# Design review: a nanobody against a SnoaL-like domain-containing protein

The nanobody covered a patch of the SnoaL-like domain-containing protein where a helix met several strands and their connecting loops. Methionine, leucine and aromatic side chains lay there among polar groups. Every structure and binding effect described here was computed rather than measured.

Target sequence: MTANLEALEQAYRRNGSLYARAMDANEPDLLDGVMTADAVIESPGAVMDGIAAIRACPGMLREMFQSTQHLVHNQTVEQLSDTEARGETYCTASHILPPSGEGQPYSALVWAIRYQDQLRLVDGVWKIAKRALVLDWTETRPVDFSGRQGA

Starting nanobody: QVQLQESGGGTVQPGGSLKLSCSAAPESFRDFLEAGWFRQAPGQEREFVAGIIIYKGTTYYADSVKGRFTISRDNAMNAVYLQMNSVKAEDTAVYYCAALGLHGFAIKWEDLQYWGQGTQVTVSS

Predicted complex (target, then binder):
Amino acid sequence: MTANLEALEQAYRRNGSLYARAMDANEPDLLDGVMTADAVIESPGAVMDGIAAIRACPGMLREMFQSTQHLVHNQTVEQLSDTEARGETYCTASHILPPSGEGQPYSALVWAIRYQDQLRLVDGVWKIAKRALVLDWTETRPVDFSGRQGA
Amino acid sequence: QVQLQESGGGTVQPGGSLKLSCSAAPESFRDFLEAGWFRQAPGQEREFVAGIIIYKGTTYYADSVKGRFTISRDNAMNAVYLQMNSVKAEDTAVYYCAALGLHGFAIKWEDLQYWGQGTQVTVSS
């Protein structure tokens, strides 16, 4: 149980890091400690409603992309009540696309993201109850992909 | 503006074959993550037929068409195809191409962002 801003900020930073780890390392079990059971993620074109849908996202990322990397940047968070908070997280999500043909490079599809979050205190743990993904811009660029050589 | 254009529709005999094509303009399918084919018969709801993860090449099929239809895309990613083999009367429908762009995410095939105008396929003896 935490009621002060410093503890809330620490909890929100931990949630951001664990969320990114769950997505990038395909560790959906980590999401149980980050998101509420009834959590909703709203993204362009999709709504993930409930922890079961959210837990499926890391696997879907593996099906769509060679690799992903969610970099969690600056955050702000404010407490609204004893059990509710509102936060914002800047994130750069890079998604590696395999070559489109022989002789073509790997590409990185980069999403510039702001997560706009509603948090709820559940059994002494701050968790994300709603995450709205705001996609500010994208870019695609060729990359040398060394993470899967020899795999 | 992204526009999807289907082609290759027409009349085919039961047991026959037909190949549908979908192109994207002014871009190509390099600017999409997913593409799919749907169909709608008169008086029916639109239903999923086949889907593809553009860059990975992984394909998905409705049970009603498994083993008979094949979704593919060319290596240059200029087009997505639906090869329809062993067609049946119940395959008669308007066929729609759909796709997910680089700016979206979809959990279900029905939630794809862009949709073509459709091409008629009629299976008749």

Numbering runs sequentially along each chain, not by an antibody scheme. Each variant was built on the template, meaning the best design up to that point.

## CDR3 and the flanking loops

In terms of predicted binding, Gly104→Leu with Ile107→Thr was a large step backward from the starting template. In CDR3, Gly104 had grazed target Pro44 and Trp111, while Ile107 had rested on target Met48 and Met60. The variant could not be placed reliably. Crowding by leucine or the loss of nonpolar surface with threonine could have been responsible.

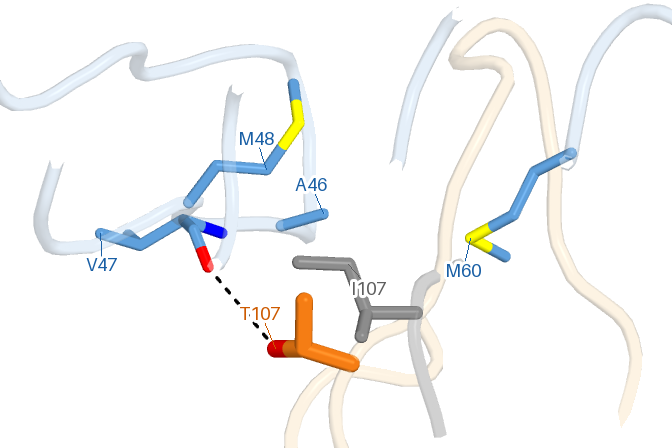
Ile107→Thr near target Met48 and Met60, with the old side chain in gray, the new one in orange and target residues in blue. Throughout, dashed lines are the polar contacts of just the one model drawn; the discussion ignores those that don't recur across predictions.

In silico, His103→Tyr with Ala106→Gly lowered affinity sharply. CDR3's His103 had leaned on target Thr138, and its Ala106 had brushed target Ala46 and Met60. No dependable binding mode emerged, perhaps because tyrosine was too large or glycine loosened the loop.

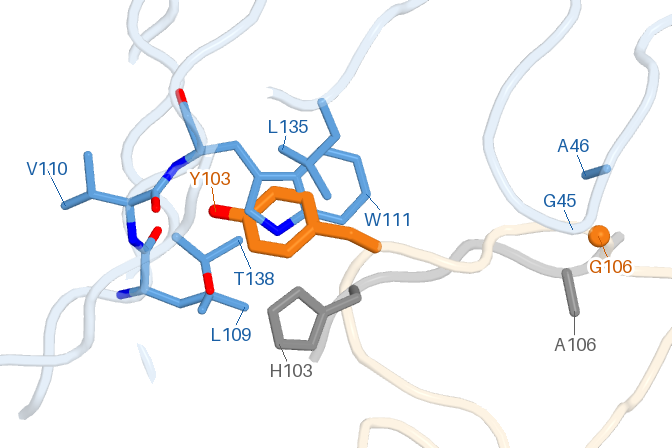
His103→Tyr and Ala106→Gly laid onto the template's pose, near target Ala46, Trp111 and Thr138.

The computed effect of Leu33→Thr, Tyr60→Thr and Leu102→Phe on binding was strongly negative. Leu33 in CDR1 had nestled among target Met64, Phe65 and Leu109, and Tyr60 in CDR2 had hydrogen-bonded to target Glu63. Leu102 in CDR3 had touched target Leu109 and made a backbone hydrogen bond to target Trp111. With all three loops altered and no credible complex, no single mutation could be blamed.

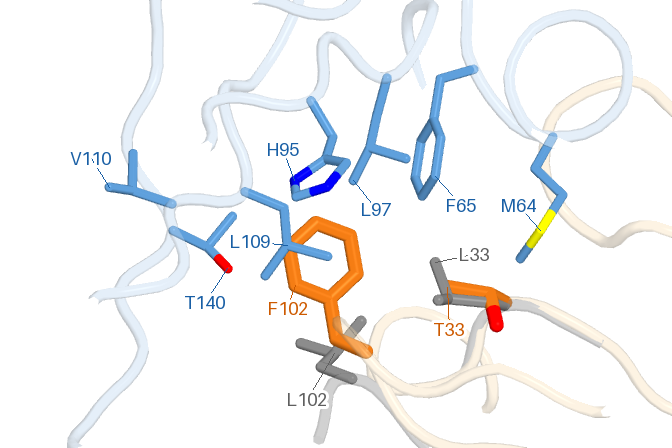
Leu102→Phe and Leu33→Thr laid onto the template's pose, near target Met64, Phe65 and Leu109.

When Leu100→Met was introduced, predicted binding improved, and this variant became the template. The CDR3 residue traded a glancing contact with target Met64 for one with target Gly45. Binder Ile107 gained target Ala46, while binder Phe105 lost target Met48 and its backbone hydrogen bond with target Pro44. Flexible, unbranched methionine may have let the loop resettle, but the contacts did not clearly explain the gain.

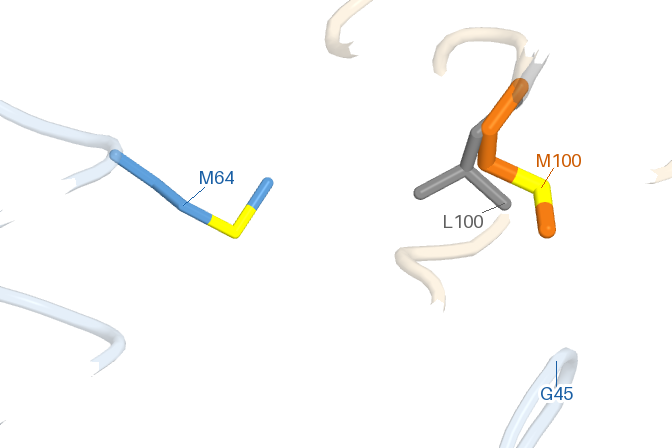
Leu100→Met with target Gly45 and Met64.

Leu102→Lys registered as about level in predicted affinity, so the template stayed. Lysine kept both the contact with target Leu109 and the backbone hydrogen bond to target Trp111. Its long hydrocarbon stem plausibly stood in for leucine.

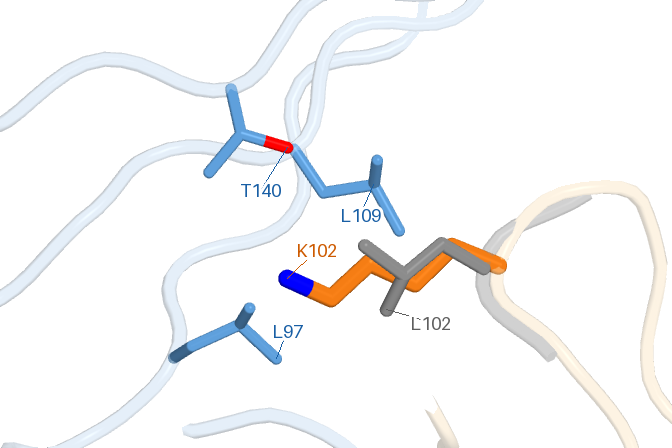
Leu102→Lys with target Leu97, Leu109 and Thr140.

The computed verdict on His103→Val with Phe105→Gln was greatly reduced binding. In this template, His103 had only skimmed the target, whereas Phe105 had pressed against target Leu61, Met64 and Trp111. A polar amide would be expected to suit that hydrophobic cluster poorly, although the mutations were not separated and the variant's placement was uncertain.

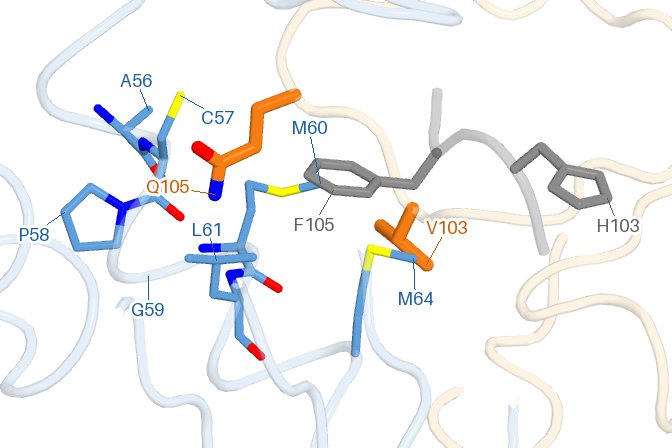
Phe105→Gln and His103→Val laid onto the template's pose, near target Met60, Leu61 and Met64.

## The helix end at target Glu63 and Met64

For predicted binding, Glu34→Phe with Asp111→His was a step back from the template. Glu34 in CDR1 had lain against target Met64, which phenylalanine hardly reached, while position 111 in CDR3 grazed target Gly45 either way. Binder Arg30, Leu33 and Lys56 lost packing against target Ser100, Leu109 and Met64, respectively, suggesting a wider shift of the loops.

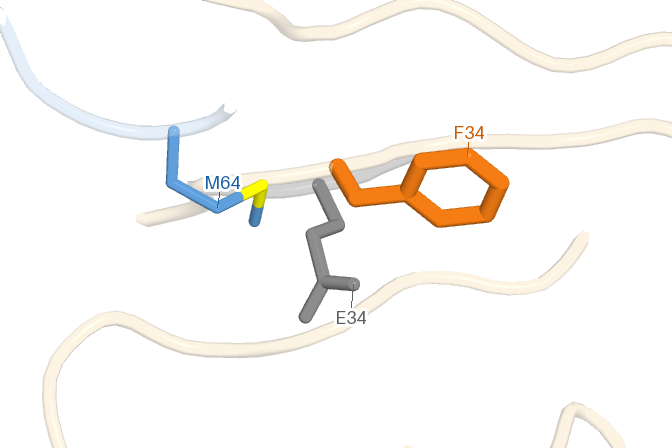
Glu34→Phe with target Met64.

In silico, Tyr60→His left affinity about the same and was not carried forward. Histidine preserved the hydrogen bond from CDR2 to target Glu63, so either polar ring seemed able to serve that carboxylate.

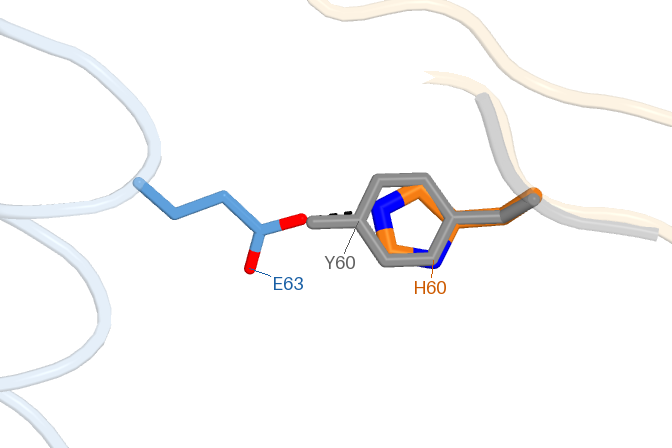
Tyr60→His with target Glu63.

The modelled effect of Glu34→Arg with Leu102→Lys on binding was positive, and both entered the template. Arg34 still lay against target Met64, and Lys102 kept leucine's contacts. Binder Tyr60 and Met100 gained packing against target Glu63 and Met64, respectively, and binder Phe105 recovered its backbone bond with target Pro44, although binder Arg30 and Leu33 shed contacts. Because Leu102→Lys alone had been neutral, arginine was the likelier cause, perhaps by replacing a negative charge with a positive one in the neighborhood of target Glu63.

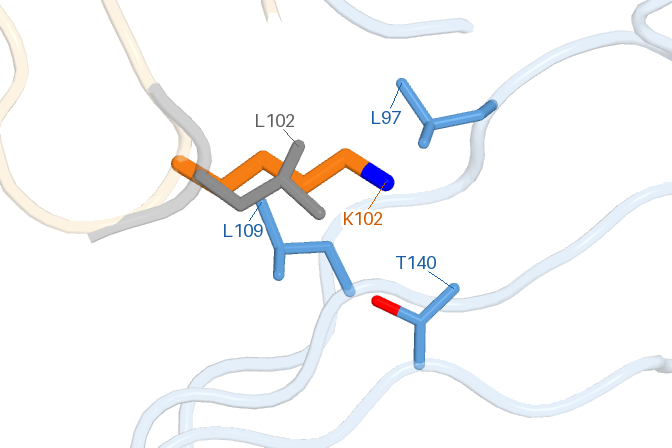
Leu102→Lys beside target Leu97, Leu109 and Thr140.

## The hydrophobic patch around target Trp111

With Lys102→Val and Gly104→Pro introduced, binding was predicted to weaken severely. Binder Lys102 had held target Leu109 and Trp111, and binder Gly104 had lightly touched target Pro44, Gly45 and Trp111. No convincing complex remained. Branched valine and rigid proline both restrict the backbone, so either might have distorted CDR3.

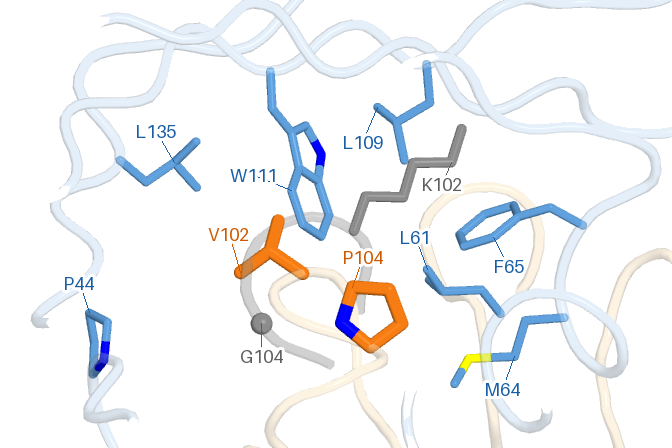
Lys102→Val and Gly104→Pro near target Pro44, Leu109 and Trp111.

Tyr55→His, Phe105→Tyr and Ala106→Val together registered a fall in predicted affinity. In CDR2, His55 kept target Leu97 and Pro98 but lost target Ser100. In CDR3, Tyr105 made a hydrogen bond to target His95 and Val106 settled against target Ala46. However, the backbone bond with target Pro44 disappeared, as did the bond from binder His103 to target Thr138. The new contacts apparently did not repay those losses.

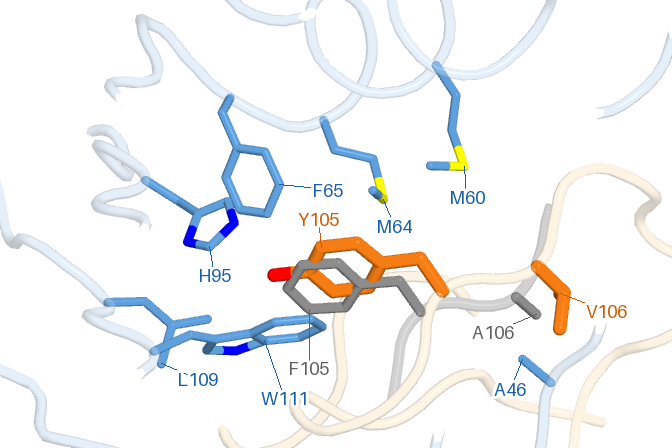
Phe105→Tyr and Ala106→Val near target Ala46, Met64, His95 and Trp111.

## The edge around target Leu97 and Pro98

The predicted verdict on Leu33→Pro with Lys56→Asn was much weaker binding. Binder Leu33 had touched target Phe65 and Leu97. Lys56 in CDR2 had lain along target Met64 and Pro98 and hydrogen-bonded to the backbone of target Arg62. The variant had no trustworthy placement; proline may have bent CDR1, or asparagine may have lacked lysine's reach.

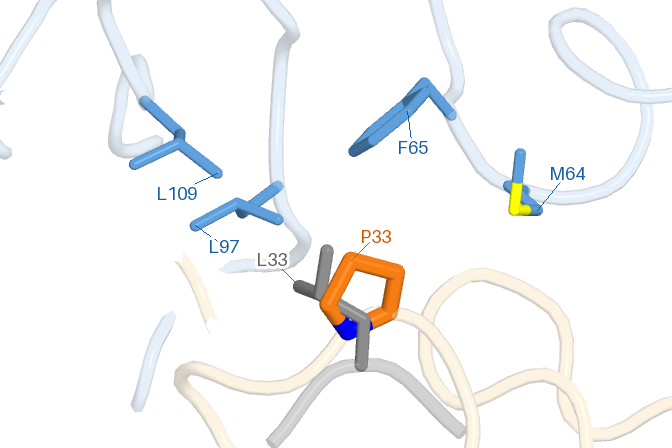
Leu33→Pro with target Met64, Phe65, Leu97 and Leu109.

In terms of modelled binding, Tyr55→Leu was a step backward. Leucine still met target Leu97, Pro98 and Ser100, but binder Tyr60, framework Met77 and Phe105 lost packing against target Glu63, Ser100 and Leu109, respectively. This single mutation suggested that tyrosine's broad ring helped seat the nanobody in a way leucine could not.

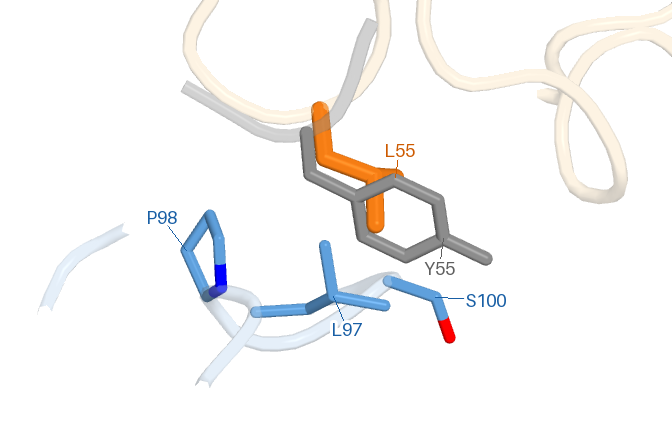
Tyr55→Leu with target Leu97, Pro98 and Ser100.

In silico, Tyr55→Ile, Lys56→Tyr and His103→Met lowered affinity steeply. They replaced both CDR2 residues lying on target Pro98, along with the histidine that had hydrogen-bonded to target Thr138. Losing the ring at 55 or either hydrogen bond from 56 and 103 could have mattered, but the complex was too uncertain to tell.

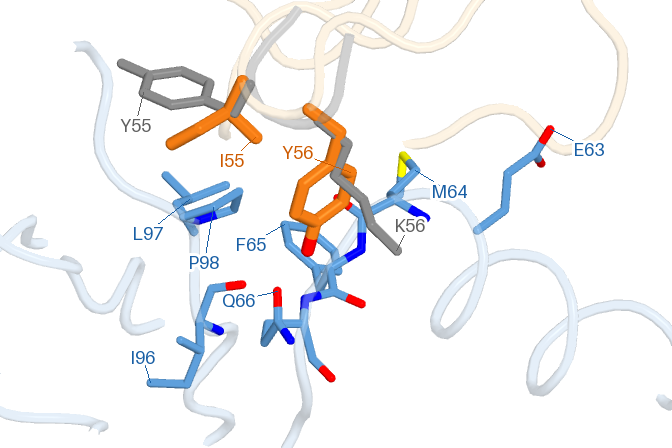
Lys56→Tyr and Tyr55→Ile laid onto the template's pose, near target Glu63, Met64, Leu97 and Pro98.

## CDR3 between the target helix and Pro44

The predicted effect of Gly57→Arg, His103→Asn and Ile107→Thr on binding was positive, and all three joined the template. Position 57 in CDR2 made no lasting target contact before or after, and binder Asn103 gave up the bond to target Thr138. Binder residue 107 moved from target Met48 and Met60 to Ala56 and Cys57 on the helix, where smaller threonine may have fitted well. Binder Leu33 regained target Met64 and Leu109 and binder Arg34 reached target Met60, while binder Phe105 left target Phe65, His95 and Leu109. No mutation could be credited alone, but the tolerance of Thr107 here cast suspicion on Gly104→Leu in the first variant.

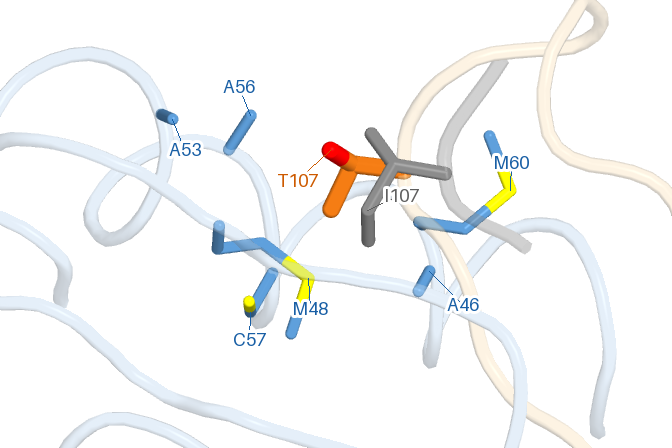
Ile107→Thr near target Met48, Ala56, Cys57 and Met60.

When Tyr55→Leu, Asn103→Ser and Gly104→Pro were introduced, predicted binding weakened greatly. Binder Leu55 kept tyrosine's partners, Ser103 only grazed target Leu135, and Pro104 pressed on target Pro44. Despite new CDR3 contacts with target Trp111 and Met48, binder Phe105 lost its backbone bond with Pro44, and binder Arg34 and Met100 lost target Met60 and Met64, respectively. Proline may have displaced the loop, compounding a leucine mutation that had already been unfavorable alone.

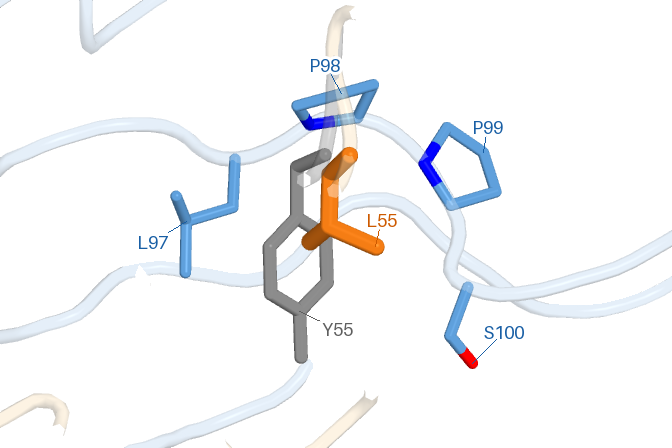
Tyr55→Leu beside target Leu97, Pro98, Pro99 and Ser100.

## The whole interface

The best design carried Glu34→Arg, Gly57→Arg, Leu100→Met, Leu102→Lys, His103→Asn and Ile107→Thr. It was predicted to bind far better than the start, and its interface was modelled with confidence.

Final nanobody: QVQLQESGGGTVQPGGSLKLSCSAAPESFRDFLRAGWFRQAPGQEREFVAGIIIYKRTTYYADSVKGRFTISRDNAMNAVYLQMNSVKAEDTAVYYCAAMGKNGFATKWEDLQYWGQGTQVTVSS

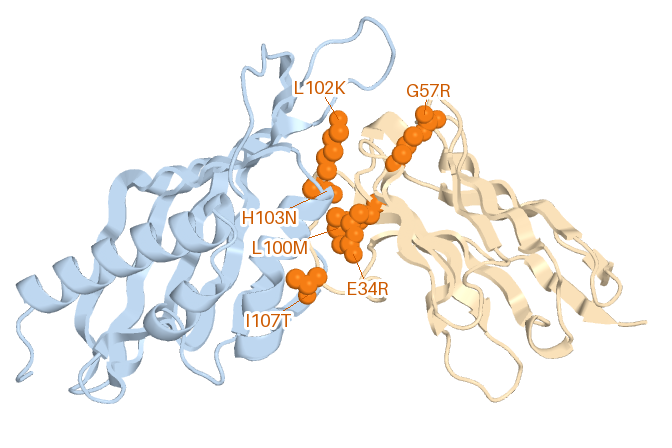
The final complex, with the target in pale blue, the binder in pale orange and side chains that differ from the start as orange spheres.

The predictions favored hydrophobic cover around target Met64, supplied by binder Leu33 and Phe105, with backbone hydrogen bonds from CDR3 to target Ser43, Pro44 and Trp111. In CDR2 they favored tyrosine at 55 against target Leu97 and Pro98, a long lysine at 56 reaching the helix backbone, and tyrosine or histidine at 60 for target Glu63. Elsewhere in the binder, they preferred arginine at 34 and methionine at 100, and accepted leucine or lysine at 102. Arg57, Asn103 and Thr107 were supported only as a set.

The predictions argued against leucine at binder position 55 and against bulk or rigidity in place of Gly104. Every variant that replaced binder Leu33, Lys56, Gly104, Phe105 or Ala106 fared worse, though always alongside other mutations, so keeping those residues was the safer course.